Client: The target is hydroxymyristoyl-ACP dehydratase from Enterobacterales.

Target sequence: MLPVELNAQQQGATLTLRLHAAADLFWFRGHFPTLPILPGVAQLDWALHYGLSRLAIGKHFSSIENIKFQQPVPPDAELELQLNWQEEKSLLMFSFSLIRGDSAEMASSGKIRLC

Starting minibinder: MKTYYRFKTMSGLVEPLTEKEFERAKKELSKKYKPVKLEMGDNITEYAFFNSEGKIVPWLIRIIQ

Computed backbone of the complex, before any changes:
Amino acid sequence: MLPVELNAQQQGATLTLRLHAAADLFWFRGHFPTLPILPGVAQLDWALHYGLSRLAIGKHFSSIENIKFQQPVPPDAELELQLNWQEEKSLLMFSFSLIRGDSAEMASSGKIRLC
Amino acid sequence: MKTYYRFKTMSGLVEPLTEKEFERAKKELSKKYKPVKLEMGDNITEYAFFNSEGKIVPWLIRIIQ
């Protein structure tokens, strides 16, 4: 289940997306009843979806490296997803940033090895 | 301090598990799918299971409170 895509800009091997993590996404069900937050699995799923469909076409997931989660992503959050495909290294780099007015604060980042 | 275990599907099902059921599910799913471990802070661990097409099939969650 994907976020709402608000904007997308691709320049070469870099894709920058503005996303809305709608509160009714199934990702928030049971995670957690008193404090809903976006699972890390959802962030990985989204990075792979956009990275494989728009940058690393024809590639497949192999493994993850160095994924870090800096802060929770609440329901209805506006996110910036930045993806960079480094073909010579077979690495898909990603970061999610929470957008709050004029500021952007990193929520997660990582490296995904493709094959 | 209390530990909770959950099994989740892409249809939105959330099912509580015992520790034994969680460890068995993790072991059996790892035979069939490619596991990916994600740690969120000190208290949440998620296991995503990928099929051969690179898609998540189910995932497991361990929560420490």

Consultant: Every structure and outcome we discuss is a computed prediction, not a measurement.

Client: Is the K8N+F50Y variant worse at binding than the starting design, our reference?

Consultant: Yes, it's predicted to be far worse. Binder K8 hydrogen-bonds to the backbone of target R29, a link the shorter asparagine loses, and binder M10 comes away from target F26 and W27. Y50 keeps the phenylalanine's contacts with target L44, L48 and F61, but its hydroxyl may be unwelcome in that greasy patch. With the edits made together, neither can take the blame alone. The reference stays.

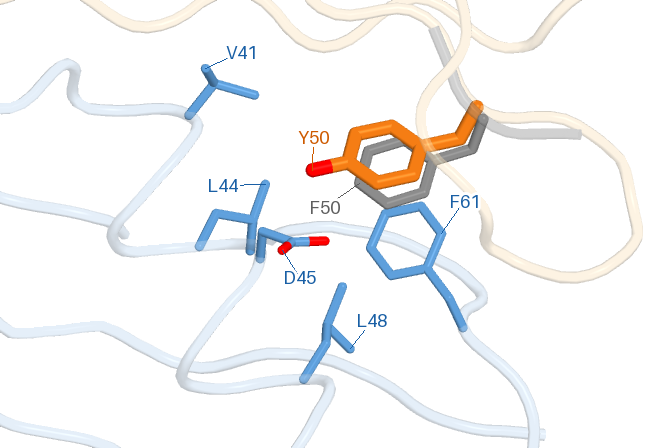
F50Y beside target V41, L44, D45, L48 and F61, with the old side chain gray, the new one orange and target residues blue. Each close-up shows one of several predicted models, with close polar atoms joined by dashes; the description keeps to bonds found in a majority of the models.

Client: Judge the E39S variant: does binding to the target drop?

Consultant: No, predicted binding holds steady. E39, on the binder's third strand, only grazes target F69, and serine does the same. Neighbouring binder L38 loses contact with target I67 at no evident cost. The glutamate seems to contribute little, but replacing it gains nothing, so the edit isn't kept.

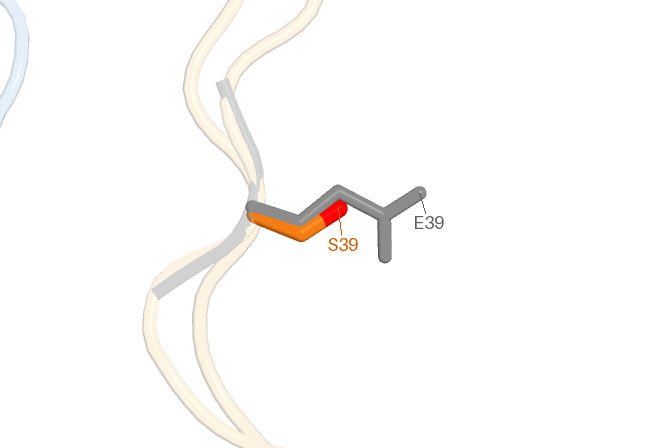
E39S, with no target residue near enough to be drawn.

Client: Rate S11Y as a modification to the binder.

Consultant: Harmful, most likely; the candidate is predicted to bind less well. S11 sits in a binder loop and brushes target R29, whereas tyrosine finds no lasting partner. Binder K8 gains a hydrogen bond to the backbone of target F26, and binder L38 loses target I67. Those shifts don't clearly explain the decline, though a bulky ring may suit this loop poorly. We keep serine.

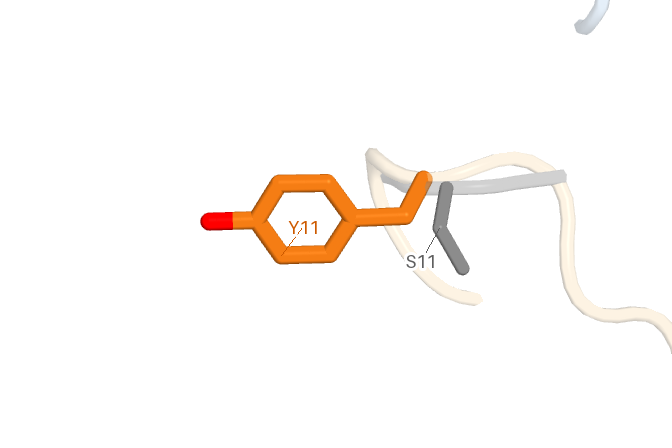
S11Y, with no target residue close enough to show.

Client: Before I put E46R+I61L on the order sheet, tell me: does it hurt binding?

Consultant: Yes, predicted binding suffers badly. E46, on the binder's fourth strand, hydrogen-bonds to target H31 and the backbone of G40 and V41, while resting against P39 and V41. Binder I61 only skims target H31. After the edits, the binder can't be placed reliably on the target. I suspect the arginine, which is longer, positive and unable to accept hydrogen bonds from backbone amides as a carboxylate does, but this pair doesn't isolate it. Both edits are dropped.

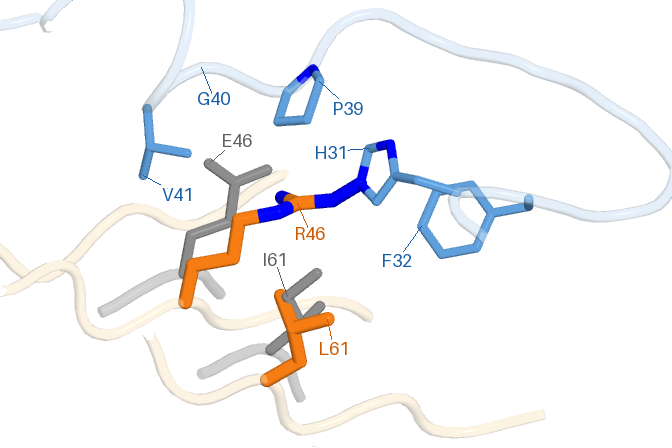
E46R+I61L with target H31, F32, P39, G40 and V41.

Client: What verdict would you give I63T for binding the target?

Consultant: Neutral; predicted binding is flat. I63, on the binder's fifth strand, lies against target F32, and threonine keeps that contact. Binder R6 and I61 also reach F32, and binder K8 adds a hydrogen bond to the backbone of target F26. Threonine branches like isoleucine, which may be enough here. Without a gain, the reference stands.

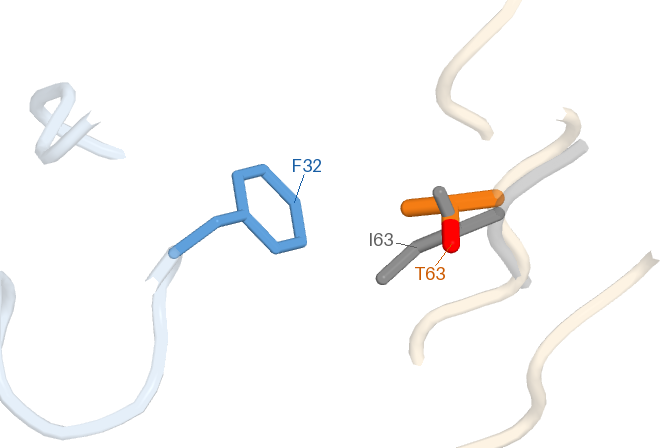
I63T next to target F32.

Client: Is the A48N variant worse at binding than the reference?

Consultant: Yes, it's predicted to be worse. A48, on the binder's fourth strand, touches target V41. Asparagine does too, but binder L38 and E46 stop packing against V41, and binder F50 loses target L48, although E46 picks up target G40. A larger, polar side chain plausibly crowds a snug hydrophobic spot and displaces its neighbours. Alanine stays.

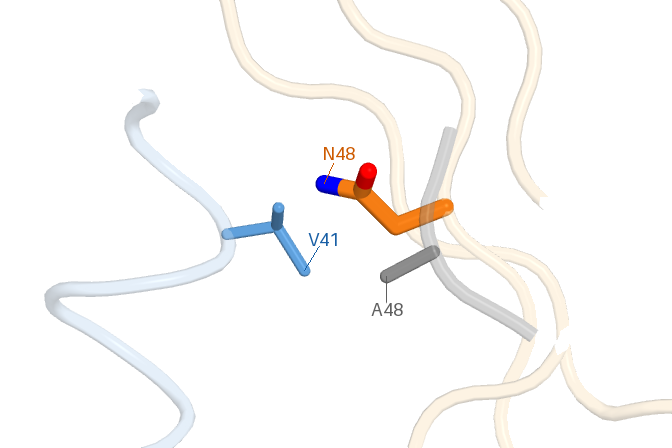
A48N next to target V41.

Client: Judge I56N: does binding drop?

Consultant: Yes, it's expected to drop. From a binder loop, I56 leans on target V41 and D45, while asparagine reaches only V41. The likely cost is the loss of nonpolar surface covering this target helix, so the edit is set aside.

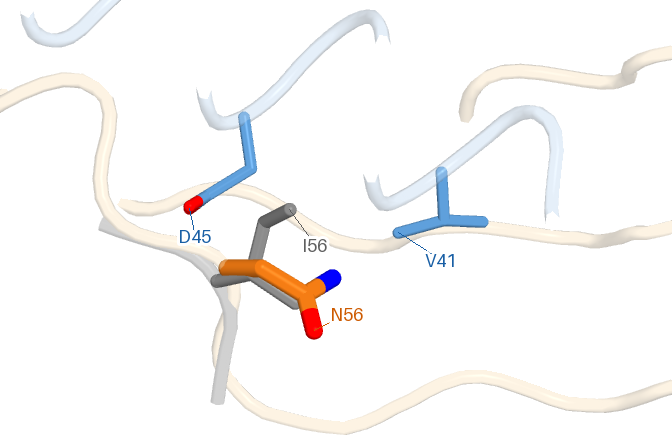
I56N with target V41 and D45.

Client: How would you rate E46I?

Consultant: Very harmful, going by the prediction. With isoleucine there is no dependable bound arrangement, so I can't describe new contacts. Its side chain cannot replace the glutamate's hydrogen bonds to target H31 and the G40 and V41 backbone. This edit stands alone and agrees with the candidate carrying arginine here, suggesting that the carboxylate anchors the binder. E46 remains.

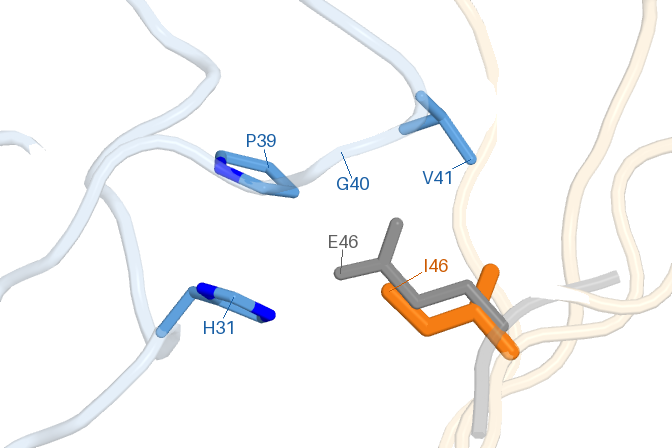
E46I with target H31, P39, G40 and V41.

Client: Before I order W59Y, does it hurt binding to the target?

Consultant: No, it's actually predicted to help. W59, on the binder's fifth strand, contacts target F26, W27 and V41. Tyrosine keeps W27 and V41 but gives up F26, as does binder M10, while binder I61 now meets target H31. The smaller ring may let the sheet settle more comfortably, though the contacts alone don't account for the gain. This candidate becomes the reference.

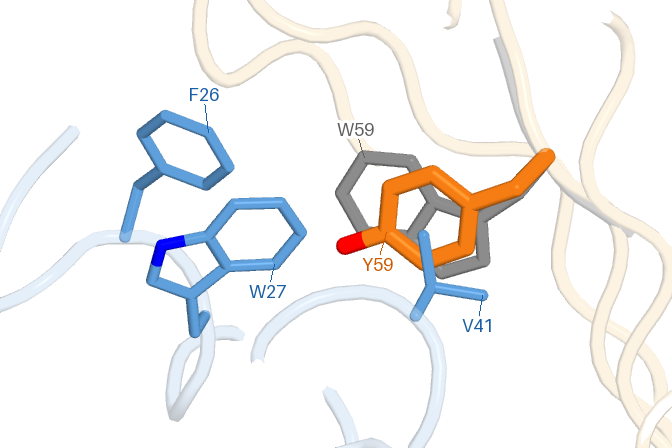
W59Y with target F26, W27 and V41.

Client: What's your verdict on F50T?

Consultant: Unfavourable; predicted binding goes down sharply. F50, on the binder's fourth strand, spans target L44, L48 and F61, and threonine reaches only F61. Other contacts shift, with binder I56 meeting target L44 and binder I61 leaving target H31, but nothing makes up the loss. This patch appears to need a large nonpolar side chain, so we keep phenylalanine.

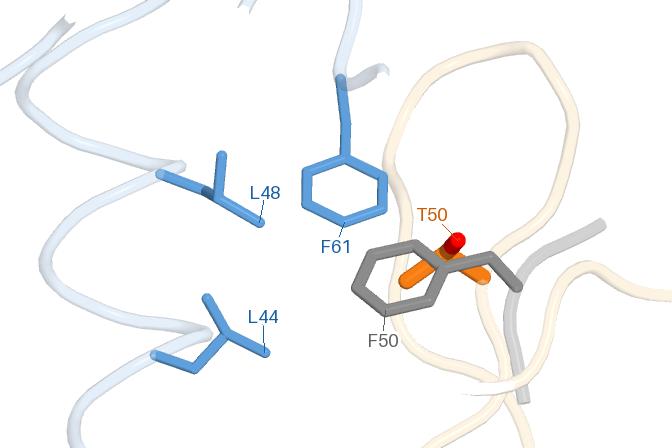
F50T with target L44, L48 and F61.

Client: Does the G54Q variant bind worse than the reference?

Consultant: Yes, worse in the prediction. G54, in a binder loop, makes only glancing contact with target F61. Glutamine rests against target H60, and binder I44 gains target F32, so the contacts don't explain the result. Glycine permits backbone angles that other residues find costly, and the loop may depend on that. The edit isn't carried forward.

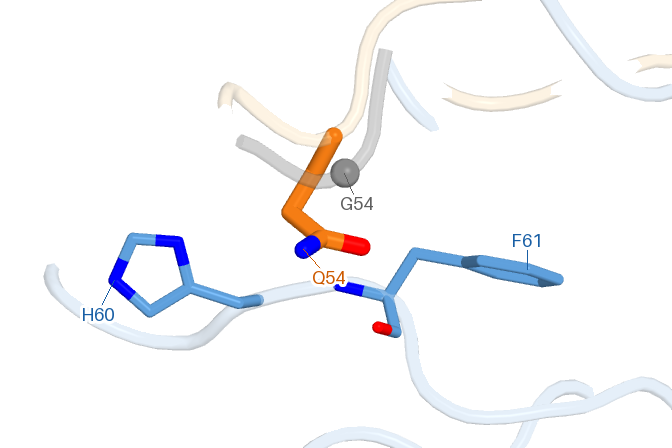
G54Q with target H60 and F61.

Client: Judge G12Q for me: does binding fall?

Consultant: Yes, modelled binding falls steeply. G12, on the binder's second strand, hydrogen-bonds through its backbone to target R29. Glutamine trades that for contact with target F26, and binder K8 loses its bonds to the backbone of target W27 and R29. Some extra packing elsewhere doesn't compensate. My reading is that having no side chain here lets the binder closely approach the target's R29 loop. Glycine stays.

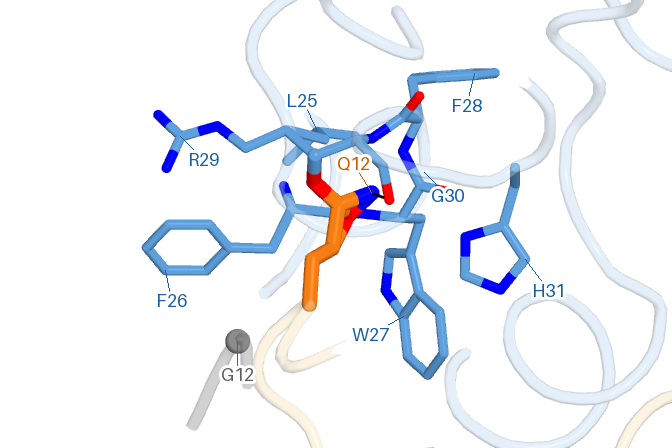
G12Q beside the target stretch from L25 to H31, including F26, W27 and R29.

Client: Rate R6E+M40L for its effect on binding.

Consultant: Beneficial, most likely; predicted binding improves. R6, on the binder's first strand, hardly reaches target G30. Glutamate lies against target G30 and H31 and hydrogen-bonds to both the side chain and backbone of H31. Binder Y4 also gains H31, while binder I61 leaves it and binder K8 loses its bond to target W27. On the third strand, L40 keeps the methionine's contacts with target G40 and F69 but not P39. The new bonds to H31 are an appealing explanation, though neither edit is tested alone. Both join W59Y in the new reference.

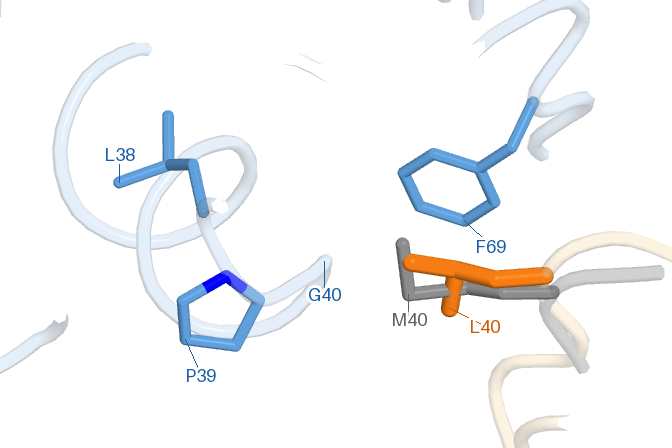
M40L with target L38, P39, G40 and F69.

Client: Before V14I goes on the order sheet, does it hurt binding?

Consultant: No, it's predicted to be essentially neutral. V14, on the binder's second strand, touches target R29; isoleucine adds G30, and binder M10 gains target D45. Meanwhile binder E6 loses its bond to the side chain of target H31, and binder G12 its bond to target R29. Gains and losses may simply cancel, and the reference is unchanged.

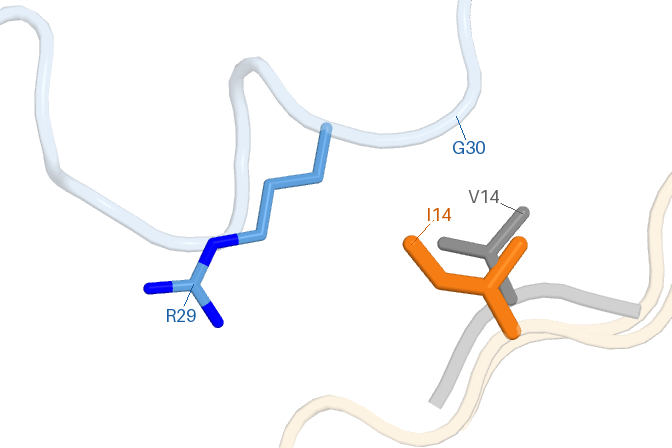
V14I with target R29 and G30.

Client: What verdict would you give P58H+Y59F?

Consultant: Unfavourable; computed binding goes down. Neither proline nor histidine at binder position 58, on the fifth strand, holds a contact with the target. F59 keeps target W27 and V41 and adds F26. Farther off, binder Y4 loses target H31, and binder G12 and V14 both lose target R29. Removing the proline's rigidity or the tyrosine's hydroxyl could shift the sheet, but I can't separate the two. Neither edit is kept.

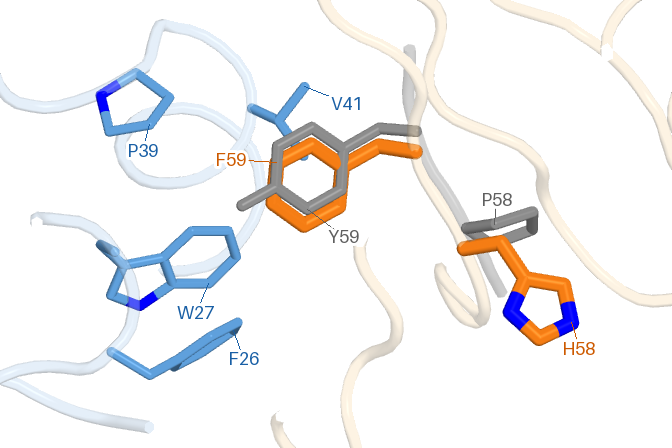
P58H+Y59F with target F26, W27, P39 and V41.

Client: Is K8G+R62K worse at binding than the reference?

Consultant: No, they're predicted to be comparable. Glycine removes binder K8's hydrogen bond to the backbone of target R29, and binder position 62 has no stable target partner either way. Binder Y4 and E6 lose some hold on target G30 and H31, while binder M10, V14 and I56 gain target D45, F26 and L44 respectively. The K8 bond therefore looks dispensable, at least in this setting. We stay with the reference.

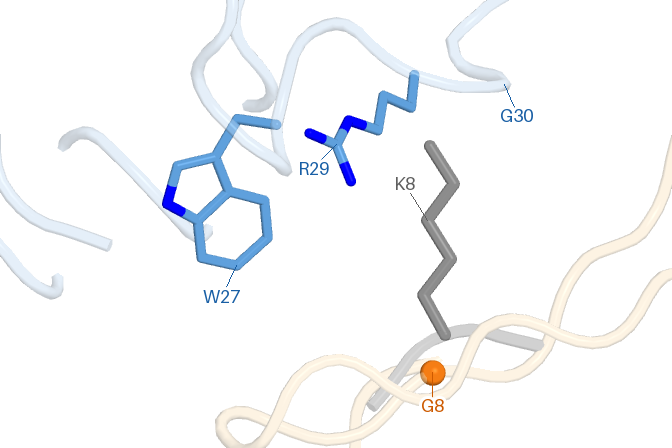
K8G with target W27, R29 and G30.

Client: Judge the M10K variant: does binding to the target drop?

Consultant: Yes, it's predicted to drop a long way. M10, in a binder loop, rests on target W27. Lysine keeps that, adds target F26 and forms a salt bridge with target D45. Elsewhere, binder I56 gains target L44 and binder Q65 loses target F32. Those contacts hardly suggest such a loss. Perhaps stripping water from a charge beside aromatic rings costs more than the salt bridge repays. Methionine stays.

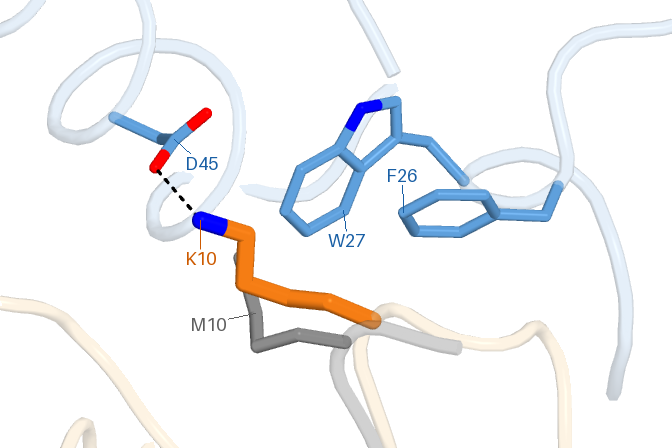
M10K with target F26, W27 and D45.

Client: Which design comes out best overall?

Consultant: The one carrying R6E+M40L+W59Y. It's predicted to bind far better than the start, and its interface is modelled with confidence.

Final sequence: MKTYYEFKTMSGLVEPLTEKEFERAKKELSKKYKPVKLELGDNITEYAFFNSEGKIVPYLIRIIQ

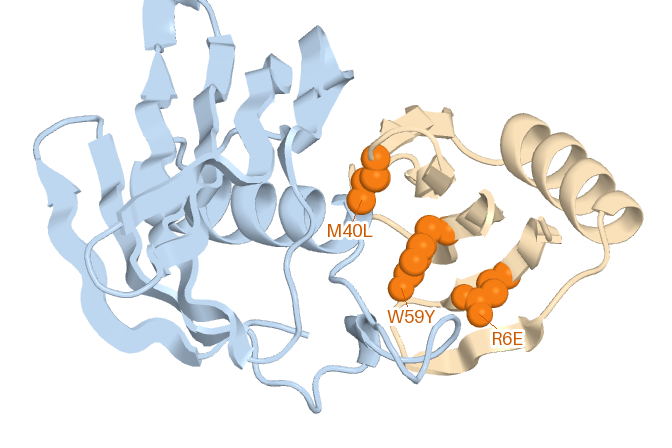
The whole final complex, with the target pale blue, the binder pale orange and the side chains that differ from the start as orange spheres.

Client: So what does this target want from a binder?

Consultant: The predictions favour a polar anchor amid hydrophobic packing. The anchor is binder E46, hydrogen-bonded to the backbone of target G40 and V41. Around target V41, they favour a small alanine at binder position 48, nonpolar isoleucine at 56, and tyrosine over tryptophan at 59. Binder F50 supplies a large nonpolar ring for target L44, L48 and F61, while binder L38 and L40 cover target G40 and F69.

Along the target loop from R29 to F32, they favour glycine at binder position 12 and apparently glutamate at 6 as a partner for target H31, though that gain comes paired with M40L. Binder positions 14, 39 and 63 tolerate the edits tried without improving.

The predictions argue against replacing binder E46, putting polar side chains at 48, 50 or 56, placing lysine at 10 or tyrosine at 11, and swapping the glycines at 12 and 54 for glutamine. An added contact, even a salt bridge, is not enough by itself to improve predicted binding.